# Reading a nanobody interface on a Treponema hemerythrin

The target is a hemerythrin family protein from Treponema, possibly one domain of it: MSEIKGFEWEDSLSVGYNTIDLHHKKLLTIMGQFKDLFDLPQEEYKLKIGKILKNLSDYTYYHFEEEEKVMKEYGYPYLKEHAEIHKSFIKKIREAIVPLASGNIETGLQFYDFLGRWLVEHIAGADHDWAEYIHKEHPEAQF

The starting nanobody (VHH) is: QVQLQESGGGLVQAGGSLRLSCAASGNLLSLKGMGWYRQAPGKEREFVAAIYSSGFTLYADSVKGRFTISRDNAKNTVYLQMNSLKPEDTAVYYCASNGFRYWGQGTQVTVSS

Modelled complex:
């Protein structure tokens, strides 16, 4: 069995704002809980996967709303484009819950890998761009 | 610096198809994903589709099922296959990096009824 890739916090992921960095750390913690399910027997995995996916979906939705409030408060020019990506991603997570909860560990592992890669790529890219805008245009901002 | 160049736009009748290309050059290490956006005259620019390094894709509801985003890593090119085109798809189509730092100049798509 190949080793399963972890998605852990690195300081390079910081956007320079404590509240949002804490949200990103929490998302990665939930990904770690998701990862831990793949060491379980299939029967135990099936009992736990639904709750992990719901927690992930609910926290991701909350985080995206808080992030968009910050982008709006400080006038980030691409708020609309960024929010549409958030909306599309949430829809994709929510559509995956029932199939994954009734599927096997291999299917869950494939979604875990895609999700973790997306999260890290989104944080390192799009989230750094709105944060860079705020650092430049509102150097006094703290949150 | 990254340069993005769209191509493949044109005039097409409703129900037809077009394939847009976005070629990337320069310091590609700064690209974290690519997307397509469009702007019709007098309207705000709107999201169309995005593709990420993992292969993960996202679509606006208005194009889901009709448009397909893909990429060719060997050519550093992202494509938008547009099928079942409608007059409301008429717009200038832009490709952009995931963080919106780099934008192409746009390619016109016109769908006649």
């Amino acid at each position: 069995m190949s080793e399963i890739k972890g998605f852990e916090w690195e300081d390079s992921l910081s956007v320079g704002y404590n509240t949002i960095d804490l949200h990103h750390k929490k998302l990665l913690t939930i990904m770690g809980q998701f990862k831990d399910l793949f060491d379980l027997p299939q029967e135990e995995y099936k009992l736990k996967i639904g709750k992990i996916l719901k927690n992930l979906s609910d926290y991701t939705y909350y985080h995206f709303e808080e992030e968009e409030k910050v982008m709006k408060e400080y006038g980030y020019p691409y708020l609309k484009e960024h929010a549409e990506i958030h909306k599309s991603f949430i829809k994709k997570i929510r559509e995956a819950i029932v199939p994954l909860a009734s599927g096997n560990i291999e299917t869950g592992l494939q979604f875990y890998d895609f999700l973790g890669r997306w999260l890290v790529e989104h944080i390192a890219g799009a989230d750094h761009d709105w944060a860079e805008y705020i650092h430049k245009e509102h150097p006094e901002a703290q949150f | 610096q990254v340069q993005l160049q769209e191509s493949g736009g044109g005039l097409v009748q409703a129900g037809g198809s077009l394939r847009l290309s976005c070629a990337a050059s320069g310091n590609l290490l700064s690209l974290k994903g690519m997307g397509w956006y469009r702007q019709a005259p007098g309207k705000e620019r709107e999201f169309v589709a995005a593709i990420y390094s993992s292969g993960f894709t996202l679509y606006a509801d208005s194009v889901k099922g009709r448009f397909t985003i893909s990429r060719d890593n060997a050519k550093n090119t992202v494509y938008l296959q547009m099928n079942s085109l409608k007059p409301e798809d008429t717009a200038v189509y832009y490709c952009a990096s995931n963080g919106f730092r780099y934008w192409g100049q746009g390619t016109q798509v016109t769908v006649s009824s």

The site is mostly helical. It has aromatic and aliphatic residues (Y78, I85, F89, F114, W118) among charged ones (K80, E81, K91, K92, E95, E121, D129). The starting binder lays CDR2 against the target's F89, F114, W118 and E121, while CDR3 sits near target Y78 and D129. Its framework adds salt bridges to target E81, K91 and E95.

Numbering runs sequentially along each chain and follows no antibody scheme. All structures and binding effects here are computed, so experiments could tell a different story.

## CDR2 and CDR3 along the target's helices

The first mutant combines L58F and Y59G in CDR2, and is predicted to leave the complex about as stable as before. Binder L58 rests against target S88 and F89, and the larger phenylalanine also reaches I85, K92 and W118. Glycine at 59, however, loses the backbone hydrogen bond to target S88, and the binder's links to K92 through T57 and to E95 through K64 disappear. Gains and losses may cancel. The starting design remains the current lead.

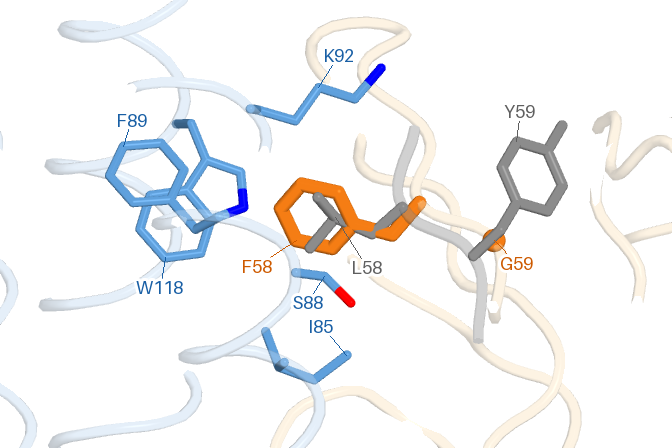
L58F and Y59G beside target I85, S88, F89, K92 and W118, with old side chains in gray, new ones in orange and target residues in blue. Dashes in these pictures mark polar contacts in a single prediction; the text goes by what most predictions agree on, which may be fewer bonds.

Y59K in CDR2 with N98L in CDR3 is predicted to stabilize the complex. Binder K59 only grazes target S88, where tyrosine made a backbone hydrogen bond. Binder N98 lightly brushes target E121, H122, G125 and A126, whereas leucine brushes I85 and A126. A nonpolar side chain may suit the neighborhood of I85, and binder Y37 gains a hydrogen bond to the target E81 backbone, but these modest shifts do not clearly explain the gain. Both changes go into the current lead.

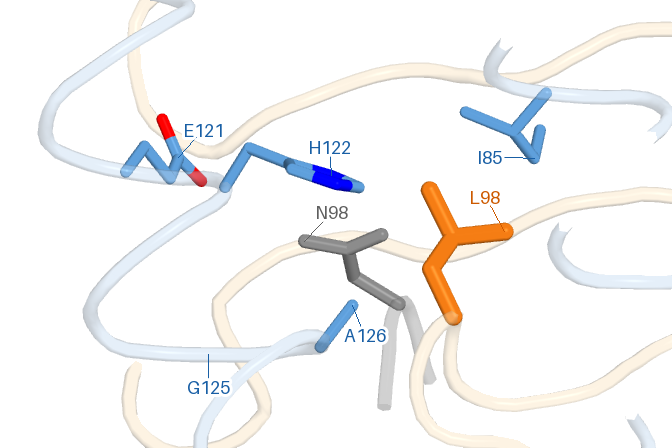
N98L with target I85, E121, H122, G125 and A126.

F56W in CDR2 plus R101W in CDR3 is predicted to destabilize the complex severely. In the current lead, binder F56 lies against target K92, F114 and W118, while R101 touches target D129 and forms a salt bridge with E132. Tryptophan cannot make that salt bridge, and both changes add bulky rings. The mutant has no reliable modelled placement, though, so the cause is unclear. The pair is dropped.

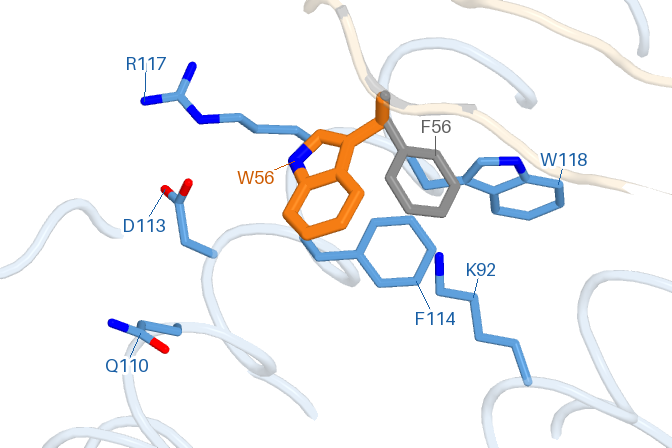
F56W with target K92, Q110, D113, F114, R117 and W118.

For F56D with F100V, the prediction is a destabilized complex. Aspartate at binder 56 forms a salt bridge with target R117 and still touches F114, but gives up K92 and W118. Valine at 100 in CDR3 keeps target Y78 and E81 and loses H82. The new charge pair may be poor compensation for an aromatic ring in a largely nonpolar patch, although the valine could also contribute. Neither change is kept.

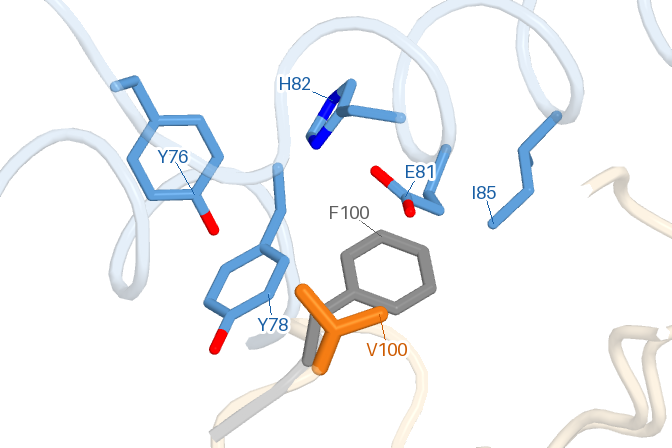
F100V with target Y76, Y78, E81, H82 and I85.

Pairing Y52N in CDR2 with F100Y is predicted to destabilize the complex strongly. Binder Y52 lies against target W118 and E121 and hydrogen-bonds to W118, a role the short asparagine would struggle to fill. Tyrosine at 100 adds a hydroxyl to the ring that meets target Y78, E81 and H82. The mutant cannot be positioned with confidence, so blame cannot be divided, and the current lead stands.

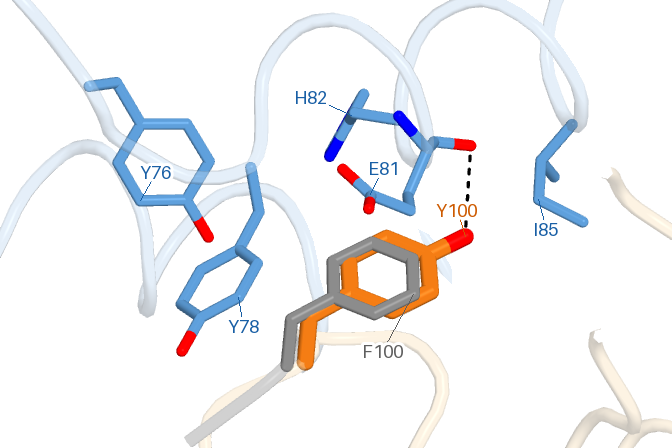
F100Y with target Y76, Y78, E81, H82 and I85.

L58P with L98M is also predicted to destabilize the complex by a wide margin. Proline at binder 58 loses target F89 and only skims S88. It also lacks a backbone NH, which could disturb this strand. Methionine at 98 sits more firmly against target I85, but binder Y37 loses its hydrogen bond to E81 and F47 loses contact with E84. The proline is the likelier culprit, though this is not isolated. Both are discarded.

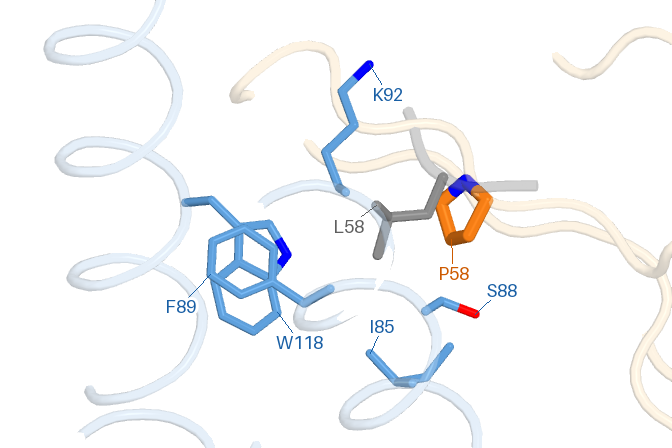
L58P with target I85, S88, F89, K92 and W118.

F56W returns, now with F100P, and the pair is predicted to stabilize the complex. Binder W56 keeps target K92, F114 and W118 and adds F89, F111 and L115, as a broad ring in a hydrophobic patch might. Proline at 100 gives up target Y78, E81 and H82 and just grazes D129. Its neighbor R101 moves against target Y78 and makes a backbone hydrogen bond to D129, losing the E132 salt bridge. Better burial at 56, a reshaped CDR3, or both could be responsible. This mutant becomes the current lead.

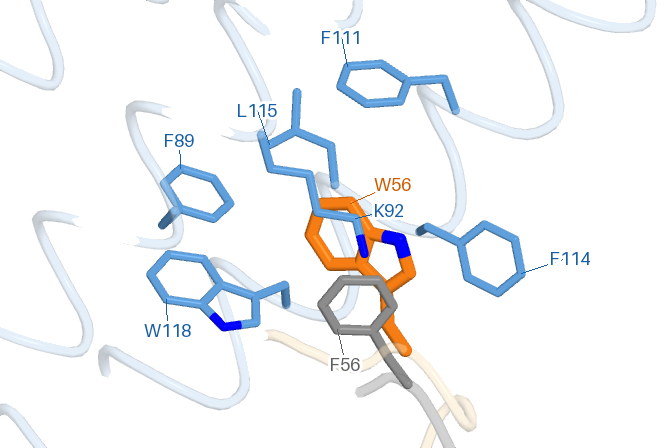
F56W with target F89, K92, F111, F114, L115 and W118.

## The E121 and Y78 patches

Y52R together with R101T is predicted to destabilize the complex greatly. Arginine might look like a partner for target E121, but it replaces the binder ring that hydrogen-bonds to and rests on W118. Threonine at 101 offers much less side chain to cover target Y78. With no trustworthy bound structure, either explanation is tentative. The current lead is unchanged.

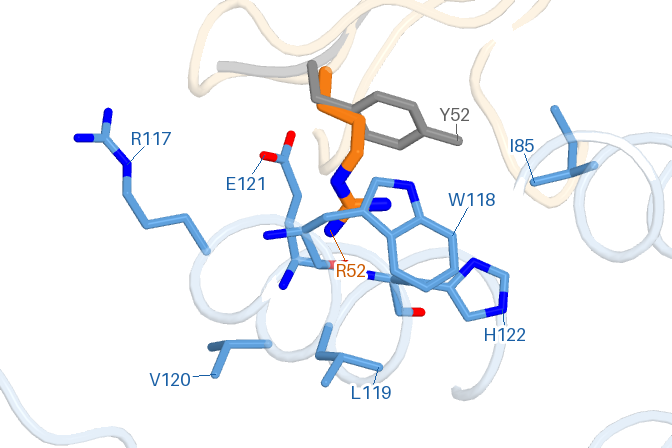
Y52R, laid onto the earlier design's pose, with target I85, R117, W118, L119, V120, E121 and H122.

G33S in CDR1 with R101W is predicted to stabilize the complex. Serine keeps the backbone hydrogen bond from binder 33 to target E121 and adds another through its side chain. Binder W101 trades arginine's backbone bond to target D129 for a hydrogen bond to Y76, and lies against Y78, E81 and D129. CDR2 adjusts too: W56 leaves target F89, K92 and W118 and hydrogen-bonds to D113, while L58 picks up F114 and W118. Both changes join the current lead.

This design contains F56W and R101W, the pair that fared so badly earlier. Perhaps proline at 100 makes room for W101, but the backgrounds also differ at 33.

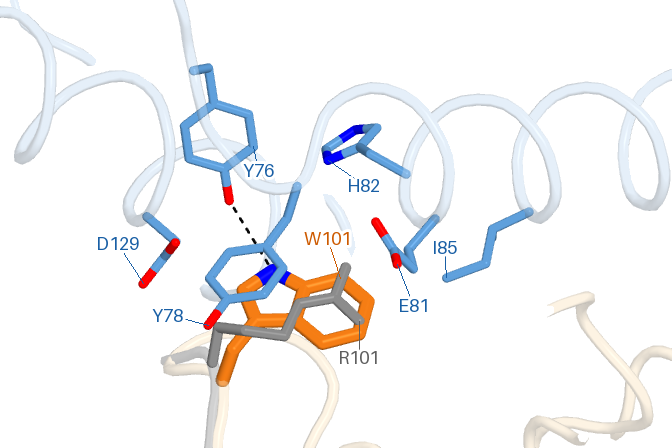
R101W with target Y76, Y78, E81, H82, I85 and D129.

With L58G and W101T, the complex is predicted to be heavily destabilized. Glycine removes the binder side chain that spans target S88, F89, F114 and W118. Threonine is probably too small to replace the tryptophan across target Y76, Y78, E81 and D129. No dependable binding mode emerges, plausibly because two contact patches shrink at once. The mutant is set aside.

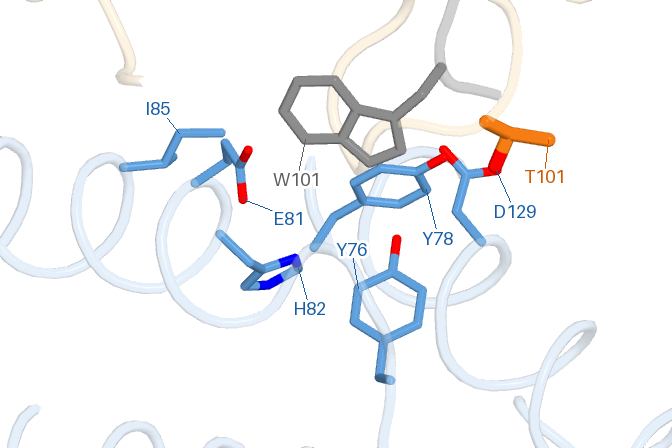
W101T with target Y76, Y78, E81, H82, I85 and D129.

G99L and W101M, both in CDR3, are predicted to destabilize the complex sharply. Binder G99 passes close to target G125, A126 and D129, where a leucine may not fit. Methionine at 101 is hydrophobic but lacks the flat ring and its NH donor. The mutant's placement is too uncertain to confirm either idea, and neither change carries forward.

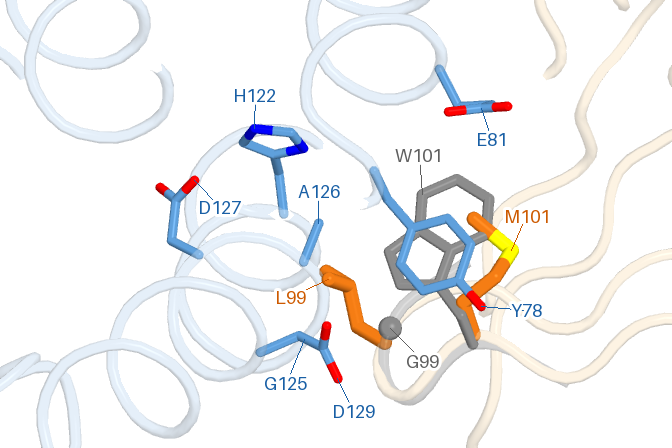
W101M and G99L, laid onto the earlier design's pose, with target Y78, E81, H122, G125, A126, D127 and D129.

## Side-chain details around W118, S88 and E121

Y52F with S53A removes two CDR2 hydroxyls and is predicted to destabilize the complex. Binder F52 still lies against target W118 and E121 but loses the hydrogen bond to W118. A53 keeps its backbone bond to target E121 and loses the side-chain one. Binder W56 also gives up its bond to target D113. Since the ring stays in contact, the lost polar interactions are a reasonable explanation. The current lead keeps both hydroxyls.

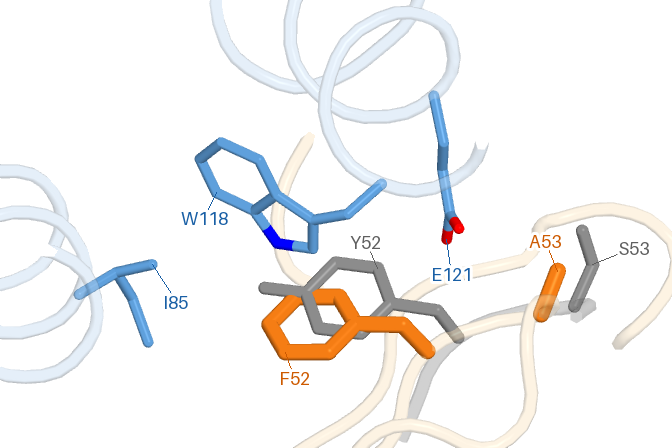
Y52F and S53A with target I85, W118 and E121.

Combining Y52F with L58A is likewise predicted to destabilize the complex. Binder F52 again lacks the hydrogen bond, and now touches target I85 and W118. Alanine at 58 loses target F89, F114 and W118 and hardly reaches S88. Binder W56 shifts toward target S88, F89 and K92, apparently without making up the deficit. This pair is also left out.

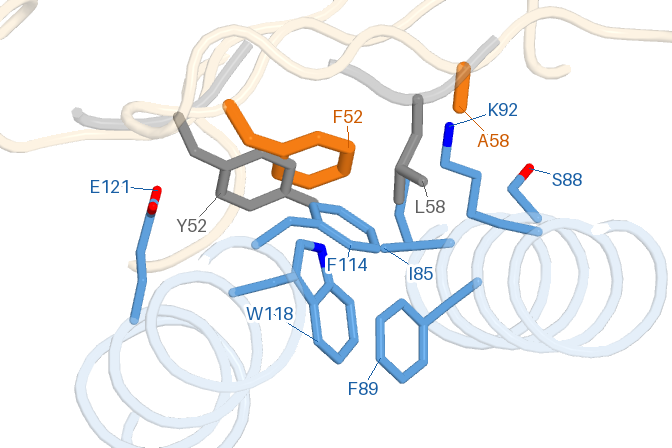
Y52F and L58A with target I85, S88, F89, K92, F114, W118 and E121.

K59Y and P100F restore two starting residues, and are predicted to destabilize the complex drastically. In the current lead, binder K59 makes a backbone hydrogen bond to target S88, and P100 has only slight contact with D129. The mutant yields no credible arrangement to compare. Still, W101 now covers target Y78 and E81, which F100 once covered, so the two rings may compete. That would fit the earlier F56W and R101W mutant, which also had F100. The reversions are not adopted.

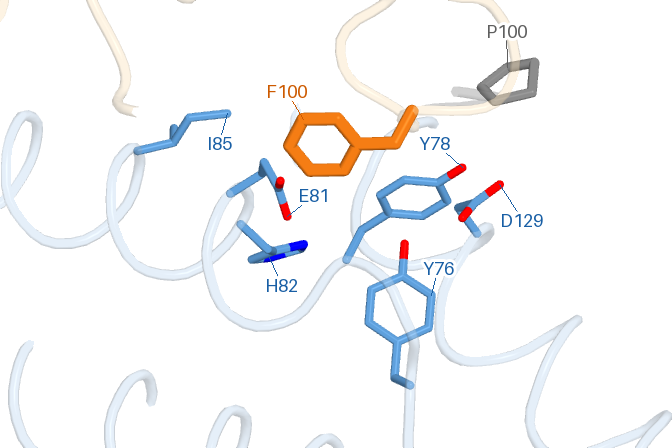
P100F, laid onto the earlier design's pose, with target Y76, Y78, E81, H82, I85 and D129.

S33T plus S53D is predicted to destabilize the complex. Each binder serine makes both a backbone and a side-chain hydrogen bond to target E121. T33 retains only the side-chain bond and D53 only the backbone bond, while the aspartate brings a negative charge near the glutamate. Binder S54 gains a backbone bond to E121, but K59 loses its bond to target S88. The serines stay.

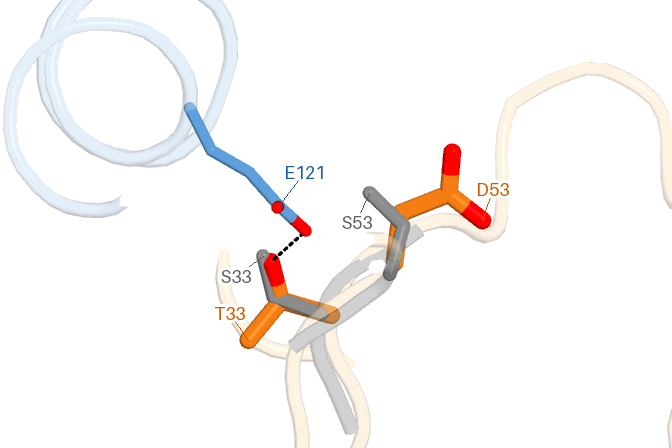
S53D and S33T with target E121.

S53G with L58I is predicted to destabilize the complex substantially. Glycine at binder 53 keeps only the backbone bond to target E121. Isoleucine at 58 touches target S88 but loses F89, F114 and W118, suggesting that branching close to the backbone gives the wrong shape here. The binder's hydrogen bonds from W56 to target D113 and from K59 to S88 also disappear. The current lead holds.

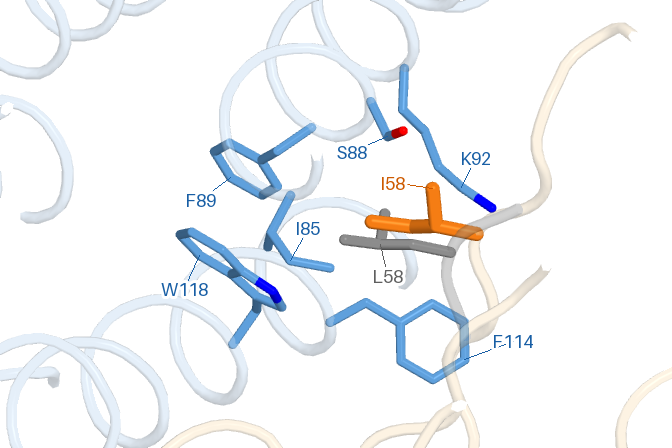
L58I with target I85, S88, F89, K92, F114 and W118.

## The whole interface

The best design overall carries G33S, F56W, Y59K, N98L, F100P and R101W: QVQLQESGGGLVQAGGSLRLSCAASGNLLSLKSMGWYRQAPGKEREFVAAIYSSGWTLKADSVKGRFTISRDNAKNTVYLQMNSLKPEDTAVYYCASLGPWYWGQGTQVTVSS

Its interface is modelled with confidence, and its complex is predicted to be far more stable than the starting one. The changes arrived in pairs, so their individual contributions remain unresolved.

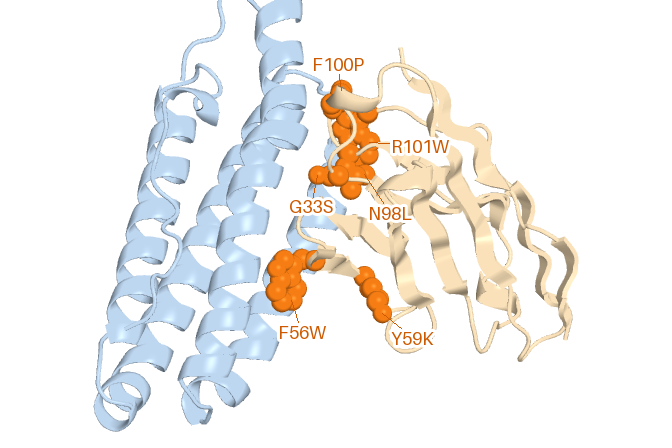
The final complex, with the target in pale blue, the binder in pale orange and side chains that differ from the start as orange spheres.

The predictions favor small hydroxyl side chains at binder 33 and 53 to hydrogen-bond with target E121, and tyrosine at 52 to both cover and bond to W118. Across target F89, F114 and W118, they favor a large aromatic at binder 56 with leucine at 58. In CDR3, they favor tryptophan at 101 against target Y76, Y78, E81 and D129, following L98, G99 and P100. Lysine at 59 belongs to the favored combination, though its side chain has no clear role. The unchanged framework supplies salt bridges from binder E44, R45, D61 and K64 to target K80, E81, K91 and E95, respectively.

The predictions argue against mutants that remove the hydroxyls at 52 or 53, put an acid at 53 or 56, or replace L58 with a smaller residue, proline or isoleucine. They also disfavor those with threonine or methionine at 101, added bulk at 99, or phenylalanine at 100 beside W101.